Student: I have a 76-residue minibinder and its target, the t-SNARE coiled-coil homology domain-containing protein from Zooshikellaceae.
Target sequence: MATIRWSLSRQSQLLQQGAEARILEVSNKLEVLHNDFKTIIQQQGKHLHEIDKQLLNYQTQVAETYMKKHDCQSQFRVVESKIDNISNEAKSYHKDVLSRIDRLAS
Starting design: MSRIERFKRNVKKADRLNKKAFRFLRKALKQQAKAFSIEPPGSPEAKRLLEKANKNAKKSVRLAKKAADLLENFDD

The two are predicted to dock like this:
């Protein structure tokens, strides 16, 4: 068996092991990132559902008690602020996830 | 690398669905607020606005669920 052939086989094996290690590292980071984003999207859906229920409860409250116009306006401003906060957090998290994906690909 | 690109595409699609969900929820809020301002209370116009608001709020919830469902099937 030629010394040159043995050396080339050894170099090929080391390059393959290095490539496999990098593939595994990227795959693991992608899985972590996928789970992080999945959790956040599910939380955003839960917040939207809670606001939907809050609006329905509000309809019931108004029908039963004839709430004052000022109190109704105040409660709507609170809900609007919640939507704005959750929407802004979603935008910020989406930007972060895209940046992390791009860094993973580089 | 197609796995990373597929994930990025799904993230962008989920973001579009979620943004749309927020738009429908804001519309529902505005319609409900308007319905509560209509005199007399319980008029047909107010009831119609509340029905529209409820439909838009339900659409918002459906869009958010669709966004979450995209990520459930990522590994496919």
């Amino acid at each position: 068996m030629a010394t040159i052939r043995w050396s080339l086989s050894r170099q090929s094996q080391l390059l393959q092991q290095g490539a496999e290690a990098r593939i595994l590292e990227v795959s693991n980071k992608l899985e972590v990132l996928h789970n992080d984003f999945k959790t956040i999207i599910q939380q955003q859906g839960k917040h939207l559902h809670e606001i939907d229920k809050q609006l329905l409860n509000y309809q019931t409250q108004v029908a039963e008690t004839y709430m004052k116009k000022h109190d109704c306006q105040s409660q709507f401003r609170v809900v609007e602020s919640k939507i704005d906060n959750i929407s802004n957090e979603a935008k910020s998290y989406h930007k972060d996830v895209l940046s992390r994906i791009d860094r993973l690909a580089s | 690398m197609s796995r990373i690109e597929r994930f990025k595409r799904n993230v962008k699609k989920a973001d579009r669905l979620n943004k749309k969900a927020f738009r429908f929820l804001r519309k529902a809020l505005k319609q409900q607020a308007k319905a509560f301002s209509i005199e007399p209370p319980g008029s047909p116009e107010a009831k119609r606005l509340l029905e529209k608001a409820n439909k838009n709020a339900k659409k918002s919830v459906r869009l958010a669920k669709k966004a979450a469902d995209l990520l459930e099937n990522f590994d496919d």
How does the design sit?

Tutor: Its first helix does most of the work, lying along the target's helices. The binder's Phe7, Val11, Phe22, Leu25, Leu29 and Phe36 pack on mostly greasy target residues, while Lys8 and Arg26 pair with the target's Asp102 and Asp84. The second helix adds fewer contacts, including Leu50 on Gln59 and Leu71 on Phe37. Structures and outcomes here are all computed: each effect is a structure prediction model's judgement of the interface, with no experiment behind it.

Student: First, three edits on helix 1: p.Ala21Val, p.Arg26Lys and p.Leu29Val. Ala21 only grazes target Leu48, Arg26 packs on Ile83 and pairs with Asp84, and Leu29 packs on Phe76, Val79 and Glu80. Beneficial, detrimental or neutral?

Tutor: Detrimental, by a wide predicted margin, so the reference stays. Val21 packs on Leu48 and Lys26 keeps the salt bridge, but Val29 loses Phe76 while reaching Leu55 and Ile83. Valine's smaller side chain may fill that site less well, though the three edits can't be separated.

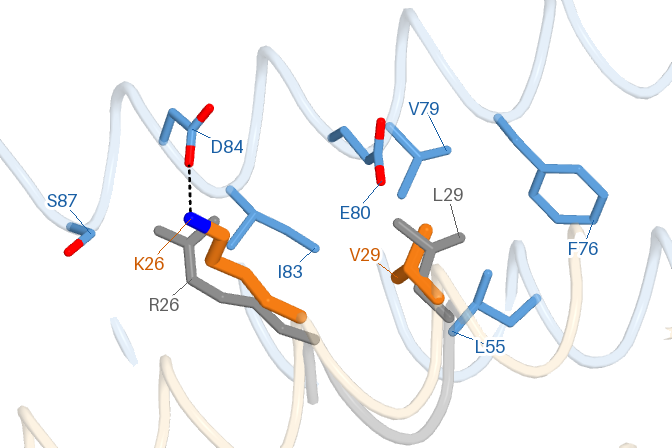
Close-up of p.Leu29Val and p.Arg26Lys near target Leu55, Phe76, Val79, Glu80, Ile83, Asp84 and Ser87, with old side chains gray, new ones orange and target residues blue. These views use one predicted model apiece and draw its polar contacts as dashes; the text follows the consensus of the predictions, so the two can differ.

Student: Next, p.Arg26Leu on helix 1 with p.Val61Tyr and p.Ala67Lys on helix 2. Arg26 holds Asp84 and packs on Ile83, Val61 packs on Asp52, and Ala67 grazes Ile41. Does this compromise binding relative to the reference?

Tutor: Yes, heavily, according to the prediction; the reference stands. Leu26 still packs on Ile83 but has no charge to offer Asp84, a likely cost. Tyr61 only brushes His49, whereas Lys67 gains Ile41 and a hydrogen bond to Gln44.

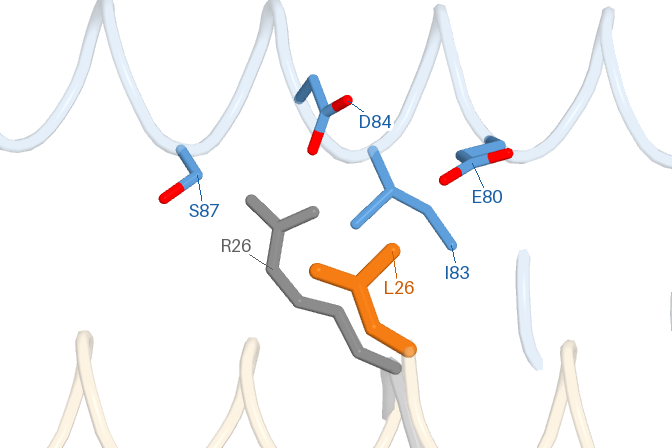
Close-up of p.Arg26Leu near target Glu80, Ile83, Asp84 and Ser87.

Student: Now p.Asp15Arg, p.Gln32Met and p.Leu50Phe. Asp15 packs on target His94. Gln32 hydrogen-bonds to Gln59 and to the backbone of Leu55, and packs on both and on Phe76. Leu50, on helix 2, packs on Gln59. What happens to complex formation?

Tutor: It is predicted to be strongly disfavoured, and none of the edits is kept. The model can't place this complex reliably, so there are no new contacts to read. Methionine can't replace glutamine's hydrogen bonds, which may contribute.

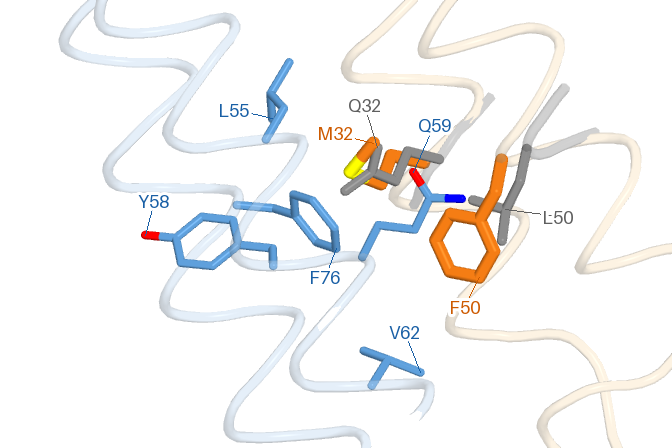
Close-up of p.Gln32Met and p.Leu50Phe near target Leu55, Tyr58, Gln59, Val62 and Phe76.

Student: p.Met1Tyr, p.Asp15Arg and p.Leu29Met: keep or toss? Met1 has no steady contact, Asp15 packs on His94, and Leu29 sits on Phe76, Val79 and Glu80.

Tutor: Toss; predicted binding worsens greatly. Again the modelled pose is too uncertain to interpret, so the contacts can't say which edit matters. The reference is still the starting design.

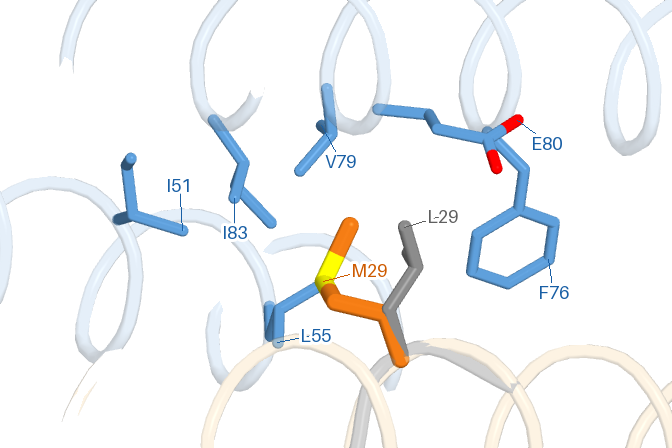
Close-up of p.Leu29Met, laid onto the earlier design's pose, near target Ile51, Leu55, Phe76, Val79, Glu80 and Ile83.

Student: A single edit, then: p.Leu50Ala on helix 2, where Leu50 packs on Gln59. Which label fits?

Tutor: Detrimental, and strongly so in the prediction; Leu50 stays. Ala50's backbone hydrogen-bonds to Gln59, but the leucine side chain's packing is gone. Losing that greasy bulk is a plausible reason, and here no other edit shares the blame.

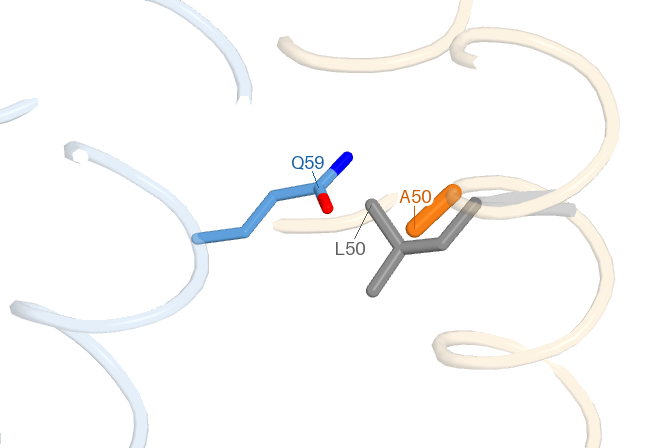
Close-up of p.Leu50Ala near target Gln59.

Student: What about p.Arg3His, p.Ala21Ile and p.Glu72Val? Arg3, near the start of helix 1, hydrogen-bonds to Ser27 and packs on Leu30. Ala21 grazes Leu48. Glu72, late in helix 2, pairs with Lys38 and hydrogen-bonds to Gln42. Is binding compromised?

Tutor: Yes, by a large predicted margin, so the reference holds. His3 only skims Leu30, and Val72 makes no steady contact. Ile21 does pack on Leu48. The uncharged valine can't pair with Lys38, which may be part of the loss.

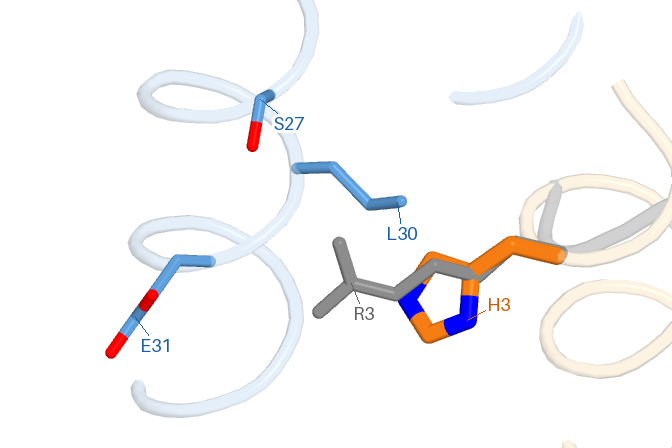
Close-up of p.Arg3His near target Ser27, Leu30 and Glu31.

Student: And p.Arg3Thr, p.Ala57Leu and p.Glu72Asp? Arg3 and Glu72 have the contacts we just covered, and Ala57, on helix 2, grazes Asp52. Predict the effect on complex formation.

Tutor: Strongly disfavoured in the model; nothing is carried forward. Asp72 keeps the salt bridge to Lys38 but loses Gln42, and Thr3 only grazes Leu30. Leu57 gains packing on Asp52 and Leu55. Shorter side chains at 3 and 72 may reach less, but the edits remain entangled.

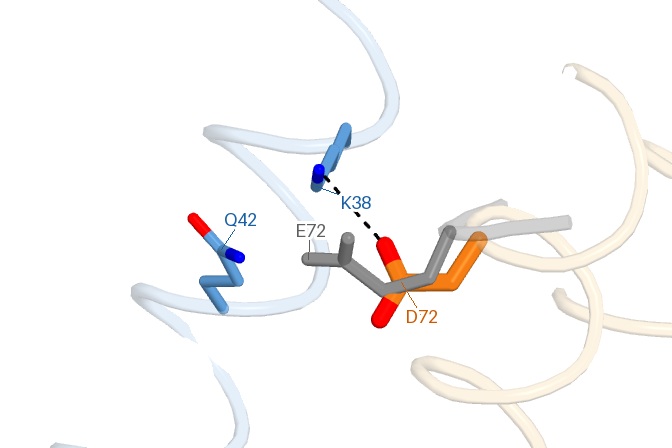
Close-up of p.Glu72Asp near target Lys38 and Gln42.

Student: Keep or toss p.Asp15Glu, p.Leu29Gly and p.Gln32Ala? These replace the His94 contact, the packing on Phe76, Val79 and Glu80, and the hydrogen bonds to Gln59 and Leu55's backbone.

Tutor: Toss; the predicted loss is large. No dependable pose emerges. Glycine has no side chain to pack and alanine can't make glutamine's side-chain hydrogen bonds, so both are plausible contributors.

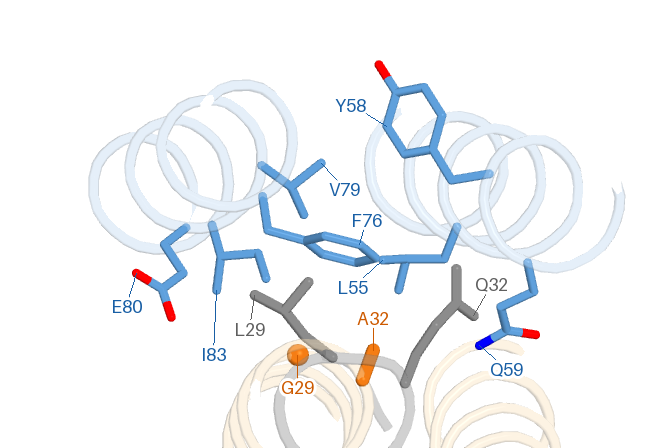
Close-up of p.Gln32Ala and p.Leu29Gly near target Leu55, Tyr58, Gln59, Phe76, Val79, Glu80 and Ile83.

Student: p.Asn18Val alone, mid-helix 1. Asn18 hydrogen-bonds to target Gln44. Which label?

Tutor: Beneficial, by prediction, and it becomes the new reference. Val18 gives up Gln44 and packs on His94. Nearby, Asp15 now hydrogen-bonds to His94 and Phe7 also reaches Phe37. A greasy side chain seems to suit this spot better than a polar one.

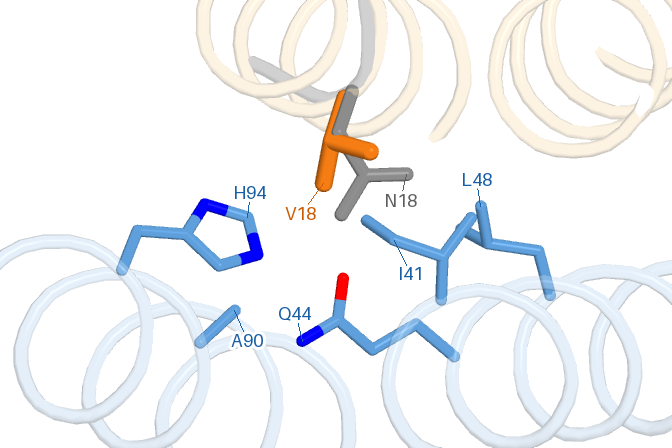
Close-up of p.Asn18Val near target Ile41, Gln44, Leu48, Ala90 and His94.

Student: On that reference, p.Phe22Ile, p.Gln32Leu and p.Pro41Val. Phe22 packs on Leu48, Ile86 and Ser87; Gln32 has its usual contacts; Pro41, in the loop, has no steady one. Is binding compromised?

Tutor: Yes, severely, the model predicts, so the Val18 design remains the reference. Ile22 loses Leu48. Leu32 still packs on Leu55, Gln59 and Phe76 but lacks the hydrogen bonds, a likely cost. Val41 touches nothing steadily.

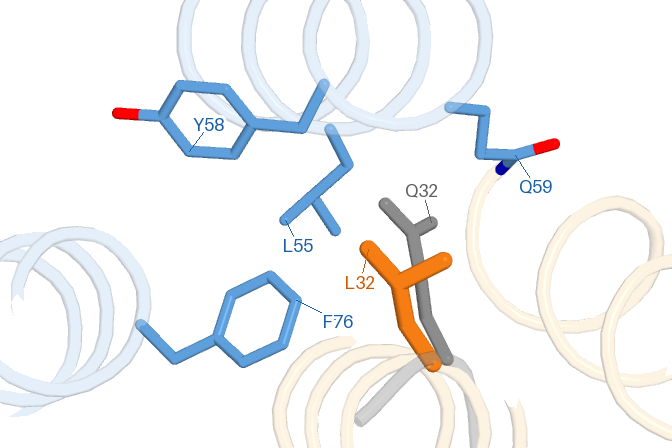
Close-up of p.Gln32Leu near target Leu55, Tyr58, Gln59 and Phe76.

Student: p.Ala14Ser is a tiny edit on helix 1, where Ala14 packs on Phe37. What does it do to complex formation?

Tutor: It is predicted to be strongly disfavoured, so Ala14 stays. Ser14 still packs on Phe37 and even gains a hydrogen bond to His94, while Asp15 bonds to His94 through its backbone instead. These contacts don't explain so large a drop.

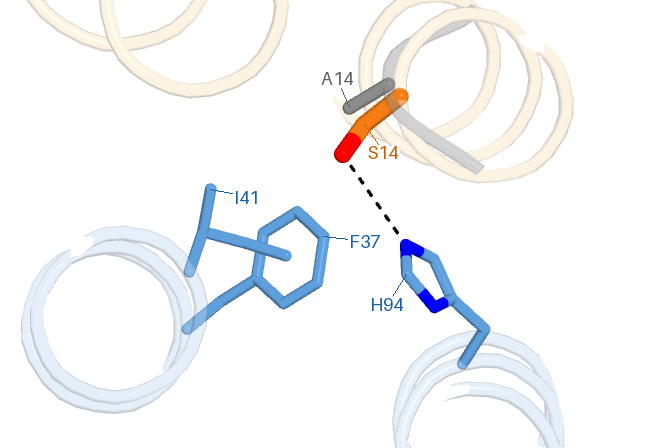
Close-up of p.Ala14Ser near target Phe37, Ile41 and His94.

Student: Keep or toss p.Gln32Ile, p.Leu71Ala and p.Phe74Asn? Gln32 bonds to Gln59 and Leu55's backbone. Leu71, late in helix 2, packs on Phe37, Lys38 and Ile41, with a backbone hydrogen bond to His34. Phe74, in the tail, packs on Leu30 and His34.

Tutor: Toss; predicted binding falls sharply. Ile32 keeps the packing without the hydrogen bonds, Ala71 keeps its listed contacts, and Asn74 loses Leu30. Less greasy surface at 71 and 74 may hurt, but no edit is isolated.

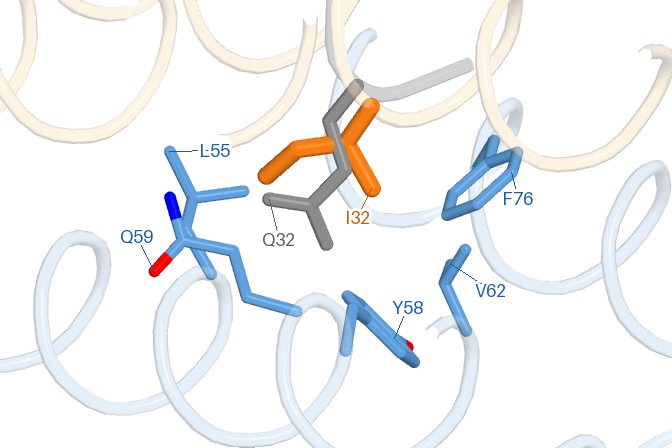
Close-up of p.Gln32Ile near target Leu55, Tyr58, Gln59, Val62 and Phe76.

Student: Try p.Arg26Ser, p.Gln32Asn and p.Leu71Val, replacing the Asp84 salt bridge, the Gln32 hydrogen bonds and Leu71's packing. Beneficial, detrimental or neutral?

Tutor: Detrimental, with a large predicted loss; the reference is unchanged. Ser26 only grazes Ile83 and can't form the salt bridge, a likely penalty. Asn32 keeps Gln59 but loses Leu55. Val71 retains Leu71's contacts, so nothing there points to it as the cause.

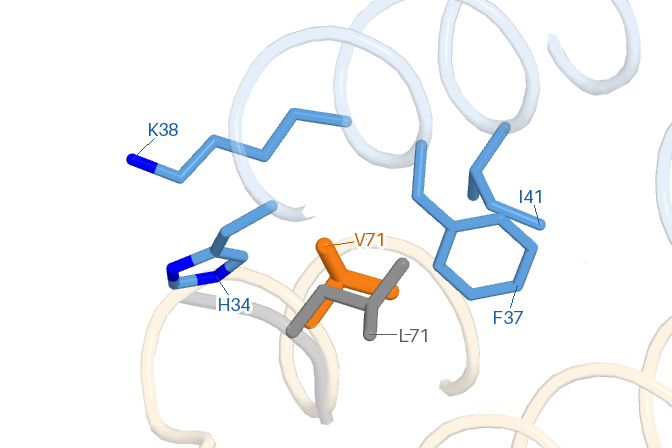
Close-up of p.Leu71Val near target His34, Phe37, Lys38 and Ile41.

Student: p.Phe7Trp, p.Arg26Glu and p.Phe74Tyr? Phe7 packs on Leu30, Leu33, His34, Phe37 and Ile101, Arg26 pairs with Asp84, and Phe74 packs on Leu30 and His34. Does this compromise binding?

Tutor: Yes, greatly, in the prediction, and all three are dropped. The pose is unreliable, so contacts offer no detail. Glu26 would bring negative charge towards Asp84, a plausible source of repulsion.

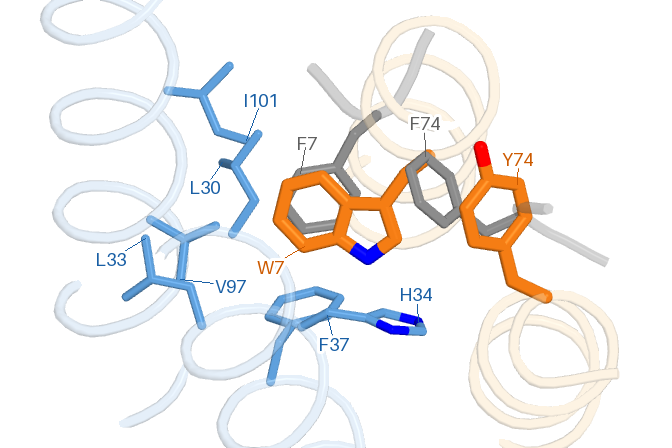
Close-up of p.Phe7Trp and p.Phe74Tyr near target Leu30, Leu33, His34, Phe37, Val97 and Ile101.

Student: And p.Phe7Met by itself, in that same greasy pocket?

Tutor: Complex formation is predicted to be disfavoured, plainly though not drastically, so Phe7 stays. Met7 still packs on Leu30, Leu33, His34 and Ile101 but loses Phe37. Methionine lacks the aromatic ring, which may matter beside Phe37.

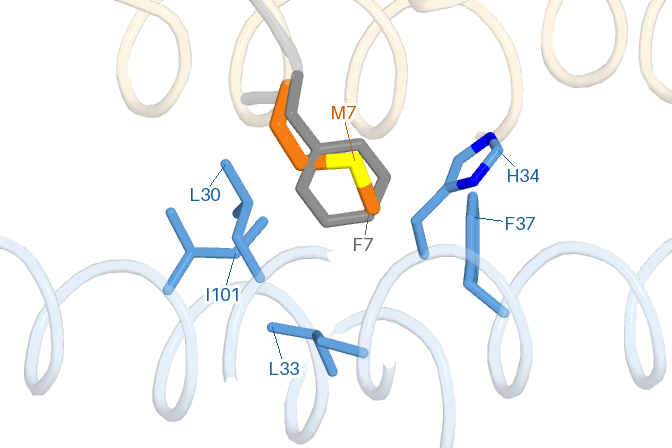
Close-up of p.Phe7Met near target Leu30, Leu33, His34, Phe37 and Ile101.

Student: p.Lys8Phe, also alone: keep or toss? Lys8 packs on Ile101 and pairs with Asp102.

Tutor: Toss; predicted binding worsens greatly. The model gives no trustworthy pose. Phenylalanine has no charge to pair with Asp102, which is the likely problem.

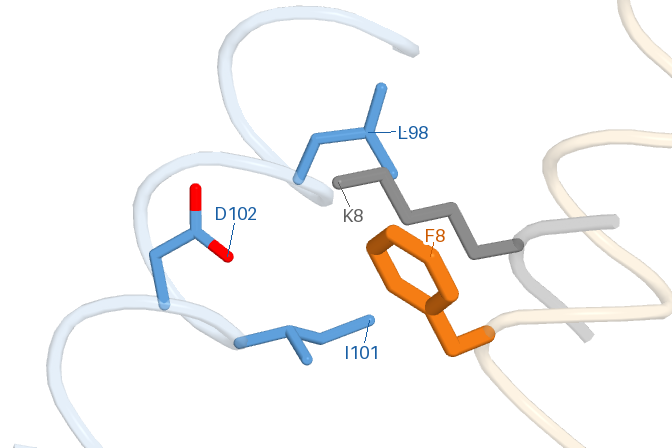
Close-up of p.Lys8Phe near target Leu98, Ile101 and Asp102.

Student: Now p.Ala64Asn, p.Leu71Val and p.Phe74Leu together. Ala64, on helix 2, grazes Gly45 and Leu48; Leu71 packs on Phe37, Lys38 and Ile41; Phe74 packs on Leu30 and His34. Which label?

Tutor: Beneficial, the model predicts, so all three join Val18 in the new reference. Asn64 hydrogen-bonds to Ile41's backbone and packs on Gln44 and Leu48. Val71 keeps Phe37 and its backbone bond to His34. Leu74 adds Glu31 and a backbone hydrogen bond to His34. Asn64's new polar contact may help, but the credit can't be divided.

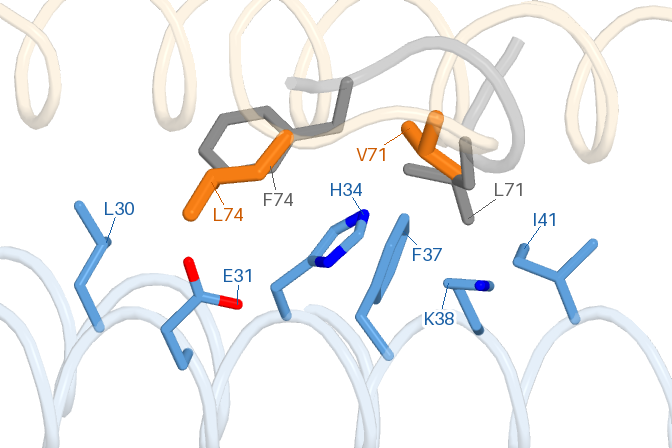
Close-up of p.Leu71Val and p.Phe74Leu near target Leu30, Glu31, His34, Phe37, Lys38 and Ile41.

Student: From there, p.Val71Ile. Val71 packs on Phe37 and its backbone bonds to His34. Is binding compromised?

Tutor: No, it roughly matches the reference in the prediction, so Val71 is retained. Ile71 keeps both contacts and adds Lys38. The two side chains are similar in size and greasiness, which fits the small effect.

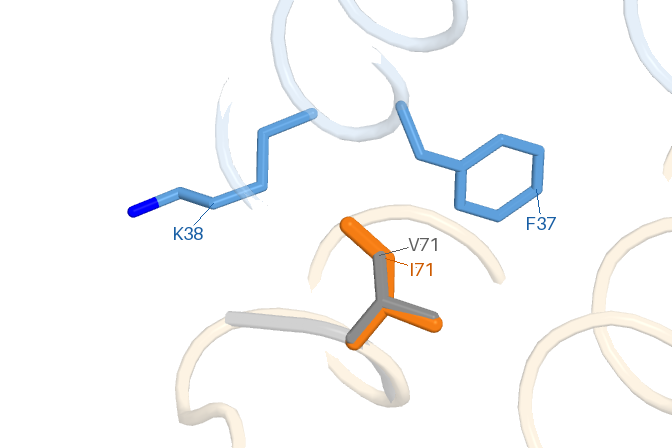
Close-up of p.Val71Ile near target Phe37 and Lys38.

Student: So which design comes out on top?

Tutor: The one carrying p.Asn18Val, p.Ala64Asn, p.Leu71Val and p.Phe74Leu, predicted to be far better than the start.
Final design: MSRIERFKRNVKKADRLVKKAFRFLRKALKQQAKAFSIEPPGSPEAKRLLEKANKNAKKSVRLNKKAADLVENLDD

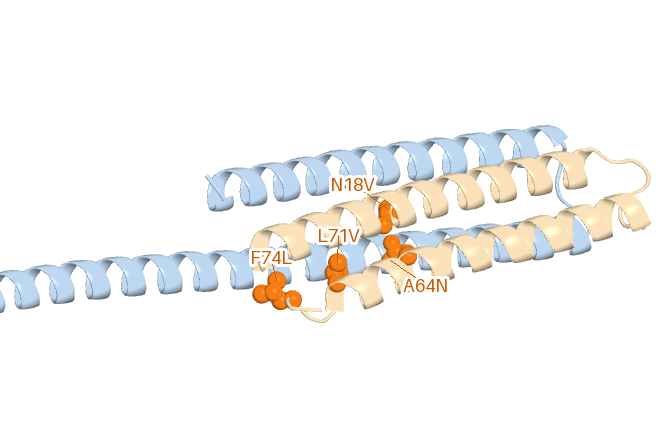
The whole final complex, with the target pale blue, the binder pale orange and the side chains that differ from the start shown as orange spheres.

Student: What does this target want from a binder?

Tutor: The predictions favor a greasy first helix with a few well-placed charges. The clearest lessons come from single edits: keep aromatic Phe7 against Leu30, Leu33 and His34, positive Lys8 by Asp102, small Ala14 on Phe37, greasy Val18 by His94, and bulky Leu50 on Gln59. Avoid serine at 14, alanine at 50, and an uncharged residue at 8.

Other lessons are less certain, because edits came together. Every design that replaced Arg26, Leu29 or Gln32 fared far worse, so the safer choice is a positive charge facing Asp84, leucine near Phe76 and Val79, and glutamine by Leu55 and Gln59. On the second helix, position 71 accepts valine or isoleucine about equally. Asn64 and Leu74 belong to a favored combination, but their separate worth is unknown.